# Mutating a minibinder against an Exiguobacterium aminoglycoside phosphotransferase domain-containing protein

Target: MTNAKAGSTATVIKISDARVRKYFQASIEKQRITQEFRMLEELERTVIPTPDVFAVELEDSPFIEMQRIDGSELLDLIEPNRMTDFLDAFATLHQRIHRQQSRLAPDWHAVMYSKIRYLSSDLRPKAEQLLEMLYVPQNRGLLHGDFHFQNILVTADEKFIVIDWHDATMGPPVADVARTLLLLRTAGGTAVPDEVRRYVCREYIDRYQAVSSIQLLNLADWLRLMAILRTLEQVQDAERDQLYQLVHHPDISSYFF

Starting binder: SMKEQYEALRADVQAKLDEIKAKADKEDEDVVDQKMFLLQLYALRKLFEIQPGFFSGKGGSRY

Predicted starting complex, target first:
Amino acid sequence: MTNAKAGSTATVIKISDARVRKYFQASIEKQRITQEFRMLEELERTVIPTPDVFAVELEDSPFIEMQRIDGSELLDLIEPNRMTDFLDAFATLHQRIHRQQSRLAPDWHAVMYSKIRYLSSDLRPKAEQLLEMLYVPQNRGLLHGDFHFQNILVTADEKFIVIDWHDATMGPPVADVARTLLLLRTAGGTAVPDEVRRYVCREYIDRYQAVSSIQLLNLADWLRLMAILRTLEQVQDAERDQLYQLVHHPDISSYFF
Amino acid sequence: SMKEQYEALRADVQAKLDEIKAKADKEDEDVVDQKMFLLQLYALRKLFEIQPGFFSGKGGSRY
């Protein structure tokens, strides 16, 4: 196979014009693979555009076989006459996800408690404090967990297809909004000037709020929690330094906006 | 080196930002807004060439 795209957890291989297989690294738990497959099956019955799924294989070389989307990543599209539409579509799509209910997605709070056990000893107490303070048993919706410009494919007829539901949960929408804001603000470190980063964060949040009645209560503390959790990911040193500044930042709102 | 690539990208994006700001008084607000958004996307694309998967911290596109 010569058309594979590699990621840290999986490799996507084209097997026909209509189909791809997402092959998972051996370290990925079979339960996680099955859960992603069942999430995609559930999502096929919603208004959220996702790839159709056809099969899951758990033995030998585990894979999910799904619809091949003939399209480009949203990040790759640069045309001035399309920017306003893309920003609106991006924020509107995220809010639309948050209006869905899932019977299969795991509880956000349970997943986060599982993750914080892997934090360094200098960050874990703060994460525990924030998780306790930010516990929200109501106003729950489907969360993508990794919603950004590289996880949206845009077809020639301009459909936005949301991919990579590996981190999906049921929980408070503000958690997912904070995750996306963190990525827009800090992903990739300091190569992009702060002013440009803050501009995009403001554009995203304003457009999300224009289509949502959901109040983003305690957003500053949510952003702090998301910064702590991102230290578990493979990030460049400059970004890691920014994340550590955010753990105790006295004015996190002005850092983002 | 990777550090040199990041520094070059930062300088490139800053120069483009300075150019946008230098012309902002002569242009409609929507045109300036479009240029700012395009600069962000340009910068993130170039960053992807240096560090694939920088958003998720996992490397590359993940279908």

The binder's two helices lie against a largely nonpolar target surface that includes L75, M83, F149, V192, V196 and V200, bordered by acidic residues. Its tail reaches toward target D167 and R230.

All structures and binding changes here are computed predictions, unconfirmed by experiment. Each variant is compared with its parent, the best design so far. Residues belong to the binder unless marked as the target's.

## 1. L17→Y + A43→Q

In helix 1, L17 rests on target P193 and V196; in helix 2, A43 meets target V192. Is this variant a gain, a loss or neutral for binding?

Result: A large predicted loss. No reliable pose emerges. Both replacements are bulkier and more polar, which may disrupt close nonpolar packing, but their effects cannot be separated.

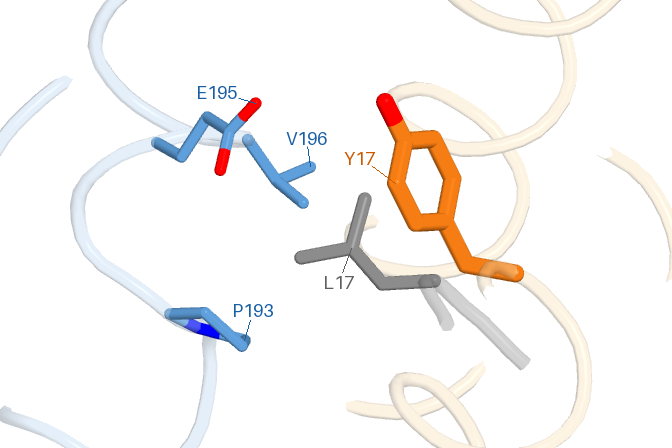
L17→Y laid onto the parent's pose, with the old side chain gray, the new one orange and target P193, E195 and V196 blue. These views use one predicted model apiece and draw its polar contacts as dashes; only those that persist from model to model count as bonds in the text.

## 2. L47→M

L47, in helix 2, lies against target G188. What does methionine do to complex formation?

Result: It is predicted to leave it about the same, so the parent stays. M47 also reaches target A191 and V192, while L41 loses target F149. These shifts may cancel.

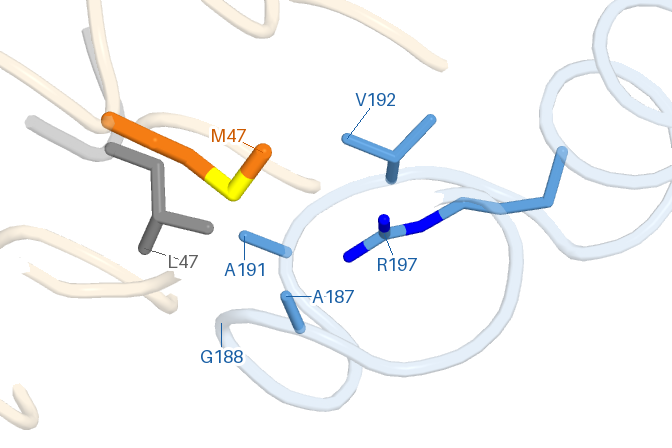
L47→M beside target G188, A191 and V192.

## 3. R45→Y + G59→W

R45, in helix 2, hydrogen-bonds to the backbone of target L75 and D76. G59, in the tail, grazes target A6, G7 and S8. Is binding tightened or loosened?

Result: Loosened, by the look of the prediction, and the pose is uncertain. Losing arginine's hydrogen bonds or crowding a flexible glycine position could each be responsible.

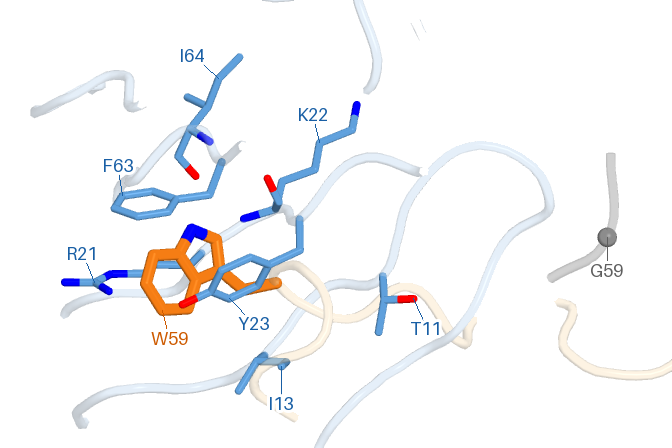
G59→W overlaid on the parent's pose, near target T11, I13 and Y23.

## 4. L17→I + R62→W

L17 contacts target P193 and V196, while the tail's R62 only brushes target I163. Would you regret ordering this variant?

Result: Probably; predicted binding gets worse. With no dependable pose, contacts cannot explain the decline or assign it to either mutation.

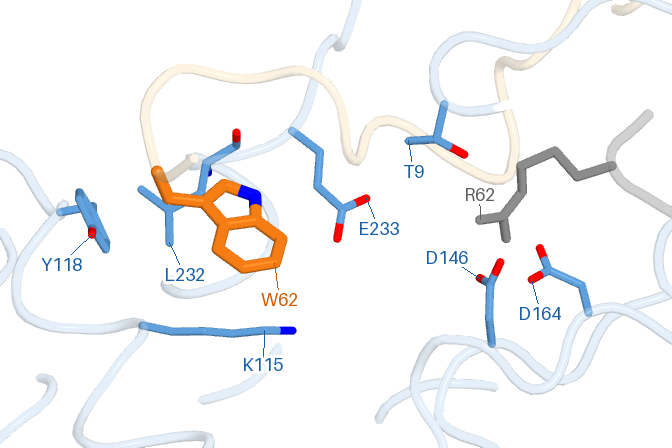
R62→W placed on the parent's pose, near target D146, D164 and E233.

## 5. Y6→K

Y6, in helix 1, leans on target Q236. What follows for target engagement?

Result: Stronger engagement is predicted, and this becomes the parent. K6 hydrogen-bonds to the backbone of target G188 and touches target A191. Its flexible amine probably suits an exposed carbonyl. Elsewhere, R45 and K58 gain salt bridges to target D76 and D146, respectively.

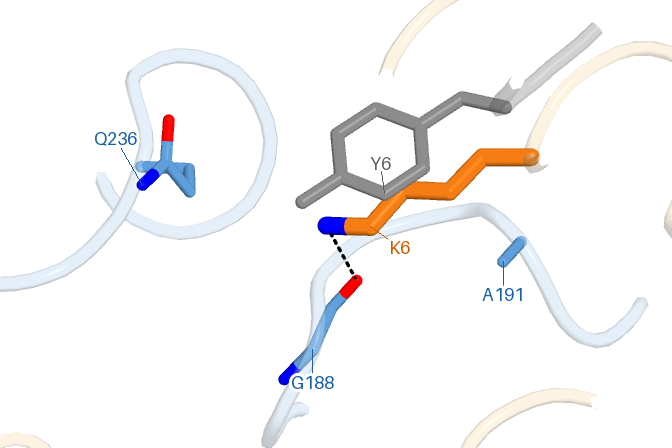
Y6→K with target G188, A191 and Q236.

## 6. Q40→L

Q40, in helix 2, sits against target V196, Y199 and V200. Would leucine be worth keeping?

Result: Yes, predicted binding improves greatly, and the mutation is carried forward. L40 contacts the same two valines. The likely benefit is replacing a polar amide, costly to bury, with a hydrocarbon that matches its surroundings.

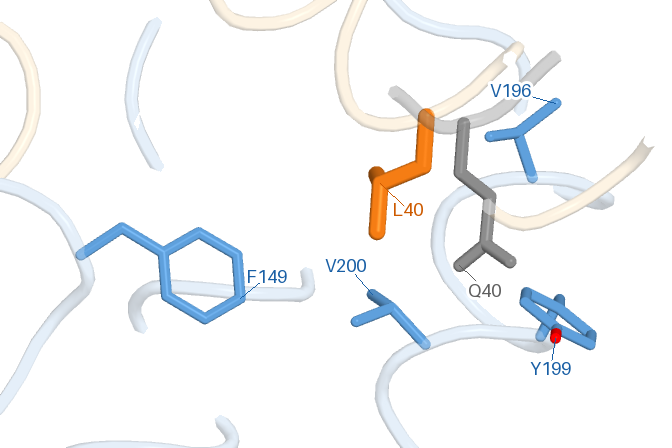
Q40→L among target F149, V196, Y199 and V200.

## 7. R10→K + L40→Q

R10, in helix 1, hydrogen-bonds to the backbone of target T190 and touches target A191. L40 covers target V196 and V200. Gain, loss or neutral?

Result: A large computed loss. K10 keeps the packing but loses the hydrogen bond, and Q40 returns an amide to the valines. Variant 6 suggests that position 40 explains much of the drop; the share from K10 is unknown.

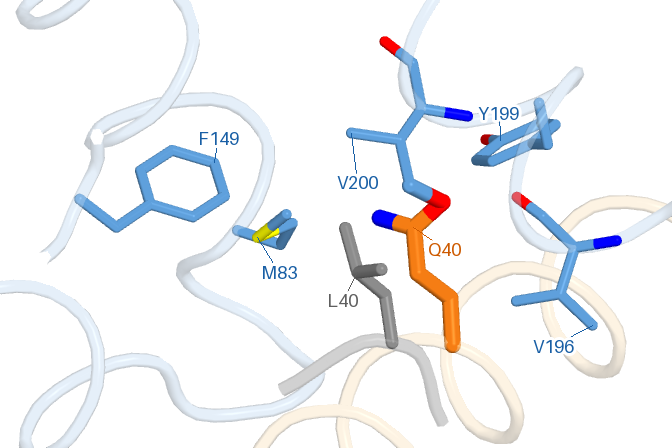
L40→Q near target M83, V196 and V200.

## 8. Q51→E

Q51, just past helix 2, skims target G188 and Q236. Does a negative charge here favor complex formation?

Result: Little effect is predicted, and the parent stays. E51 makes the same glancing contacts, probably too peripheral for its charge to matter.

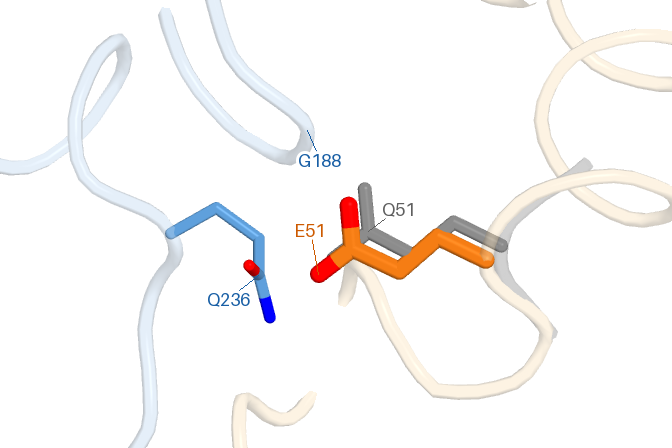
Q51→E beside target G188 and Q236.

## 9. A43→F

The methyl group of A43 meets target V192. Does phenylalanine tighten or loosen binding?

Result: Greatly loosened in the prediction, with no trustworthy pose. There is probably room for only a small side chain, which also fits the variant carrying Q43.

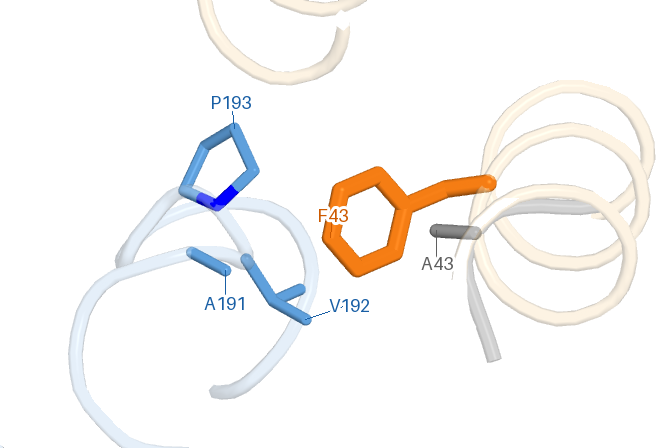
A43→F superimposed on the parent's pose, by target A191, V192 and P193.

## 10. F37→E

F37, in helix 2, nestles against target F86 and L87. Is glutamate an order you would regret?

Result: Not really; predicted binding is about unchanged, and the parent stays. E37 touches target M83 and Y199 and hydrogen-bonds to target T84. These contacts may offset both the lost ring and repulsion from nearby target E203.

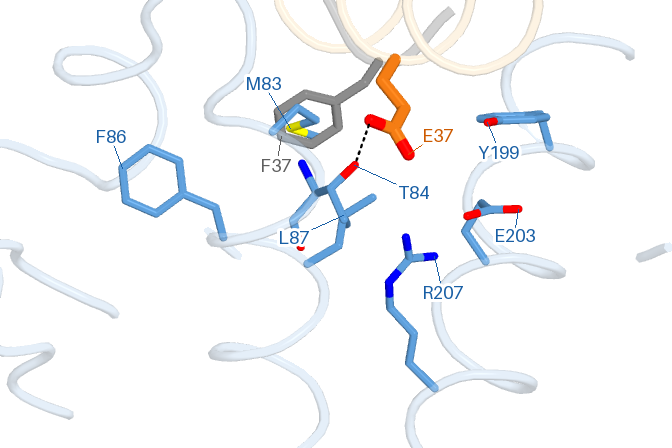
F37→E among target M83, T84, Y199 and E203.

## 11. L44→M

L44, in helix 2, fits against target L75 and F149. How does engagement respond?

Result: Weaker engagement is expected. M44 keeps both partners, so the contacts offer no clear explanation. Branched leucine may simply fit better than flexible methionine.

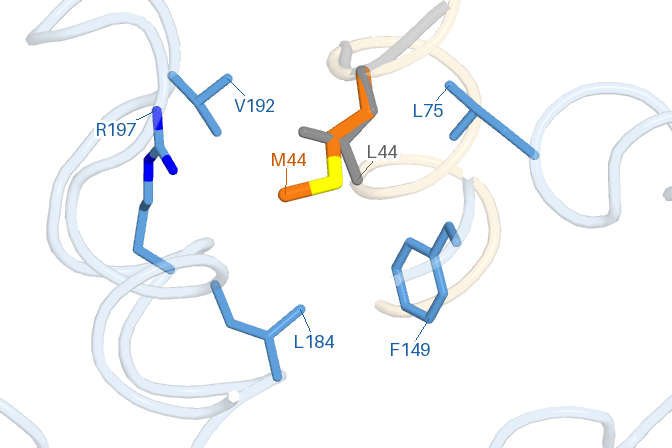
L44→M beside target L75 and F149.

## 12. L44→W

The parent still has L44 against target L75 and F149. Would tryptophan be worth adopting?

Result: No, modelled binding declines. W44 keeps those partners and adds target L184, while R45 loses its packing against target I78. With methionine also worse, shape seems to matter more here than added bulk.

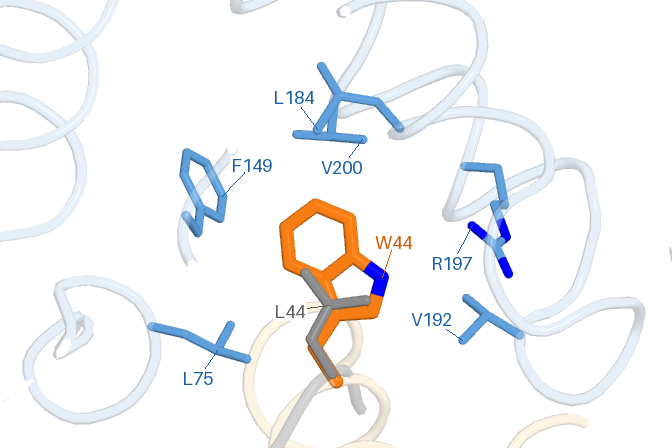
L44→W with target L75, F149 and L184.

## 13. F37→D

F37 again starts against target F86 and L87. Is aspartate a gain, a loss or neutral?

Result: A predicted gain, giving a new parent. D37 touches target M83 and hydrogen-bonds to target Y199, although target E203 is close. Since glutamate was neutral, the benefit probably comes from the shorter side chain's geometry rather than charge alone.

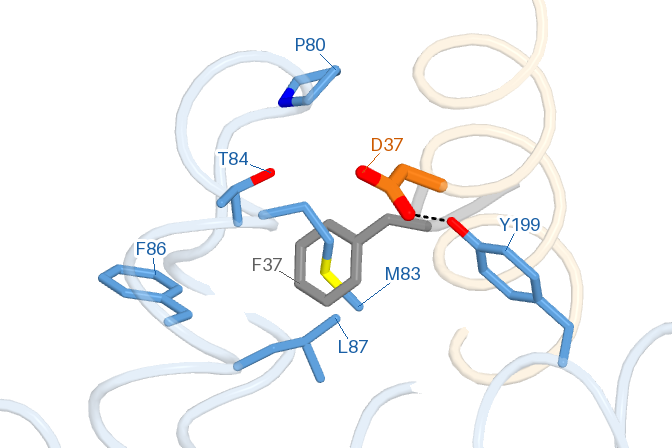
F37→D near target M83, F86, L87 and Y199.

## 14. D33→K + F48→K

Toward opposite ends of helix 2, D33 lightly contacts target Y199 and F48 rests on target Q150. How does complex formation fare?

Result: It is predicted to be favored, and both mutations are kept. K33 hydrogen-bonds to target Y199 and pairs with target E203, despite nearby target R207. K48 forms salt bridges with target E73 and D76 and touches target L75. Both plausibly complement the acidic border, but neither is tested alone.

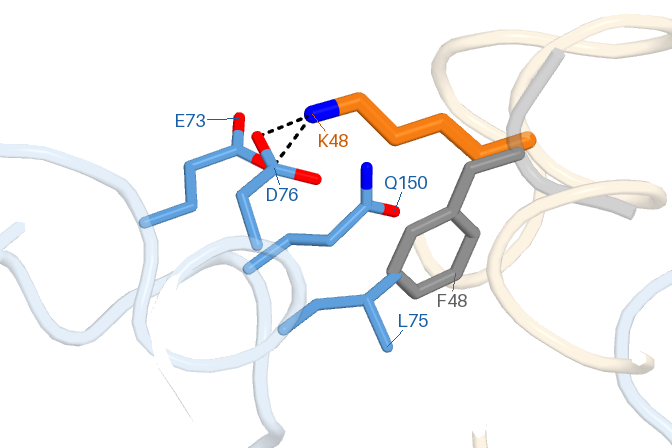
F48→K with target E73, L75, D76 and Q150.

## 15. Y63→L

Y63 ends the tail and has no steady target contact in this parent. Does leucine make binding tighter or looser?

Result: Seemingly neither, as computed, so tyrosine stays. L63 touches target V20, but a contact at a presumably mobile chain end may be worth little.

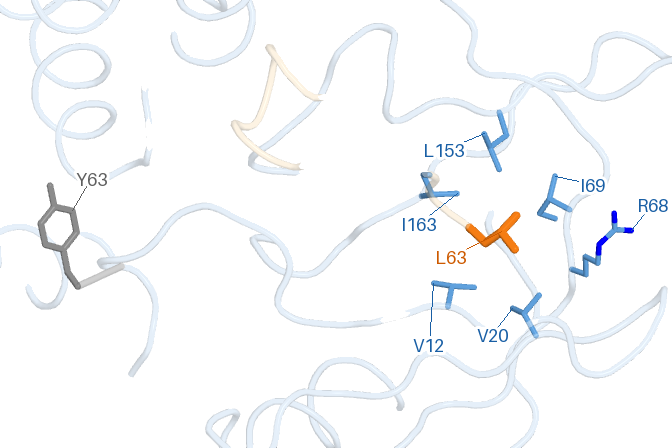
Y63→L near target V12, V20 and I69, with the parent laid onto the new pose.

## 16. K48→A

K48 pairs with target E73 and D76 and lies against target L75. Would you regret trimming it to alanine?

Result: Not really; predicted binding holds about level, and the parent stays. A48 only grazes target L75 and Q150, so the salt bridges appear dispensable, perhaps because water competes for them. The gain in variant 14 may therefore owe more to K33, or to removing F48.

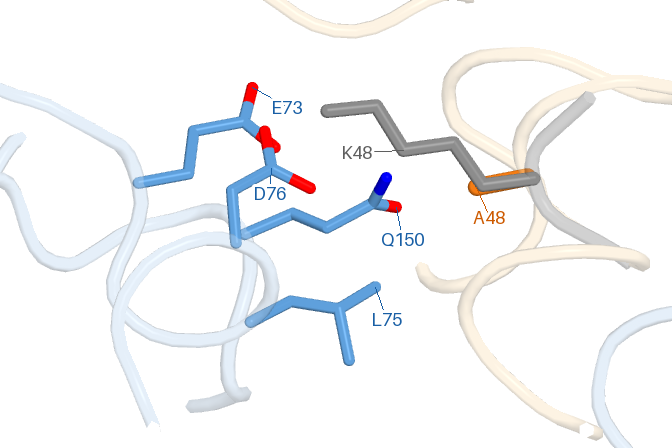
K48→A beside target E73, L75, D76 and Q150.

## What this target wants from a binder

The best design is variant 14, carrying Y6→K + D33→K + F37→D + Q40→L + F48→K. It is predicted to bind far better than the start, with a confidently modelled interface.

Final binder: SMKEQKEALRADVQAKLDEIKAKADKEDEDVVKQKMDLLLLYALRKLKEIQPGFFSGKGGSRY

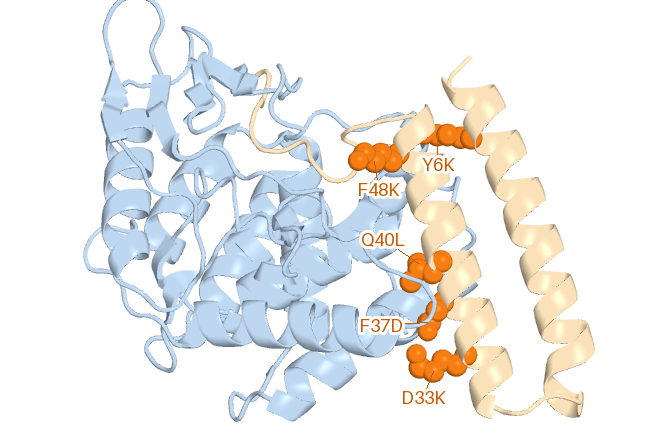
The final complex, with the target pale blue, the binder pale orange and side chains that differ from the start as orange spheres.

The predictions favor a closely fitted nonpolar center on helix 2: leucine at 40 against target V196 and V200, small alanine at 43 against target V192, and leucine at 44 against target L75 and F149. Around it, they favor polar groups with suitable reach: lysine at 6 for the backbone of target G188, aspartate at 37 for target Y199, and possibly lysine at 33 for target E203.

R10, L17 and R45 are sensible to retain, though each was changed only alongside another mutation. F54 and F55 anchor the tail near target A187 in the model but remain untested. Positions 47, 48, 51 and 63 tolerate some change. The predictions argue against a polar amide at 40, bulk at 43, and methionine or tryptophan at 44.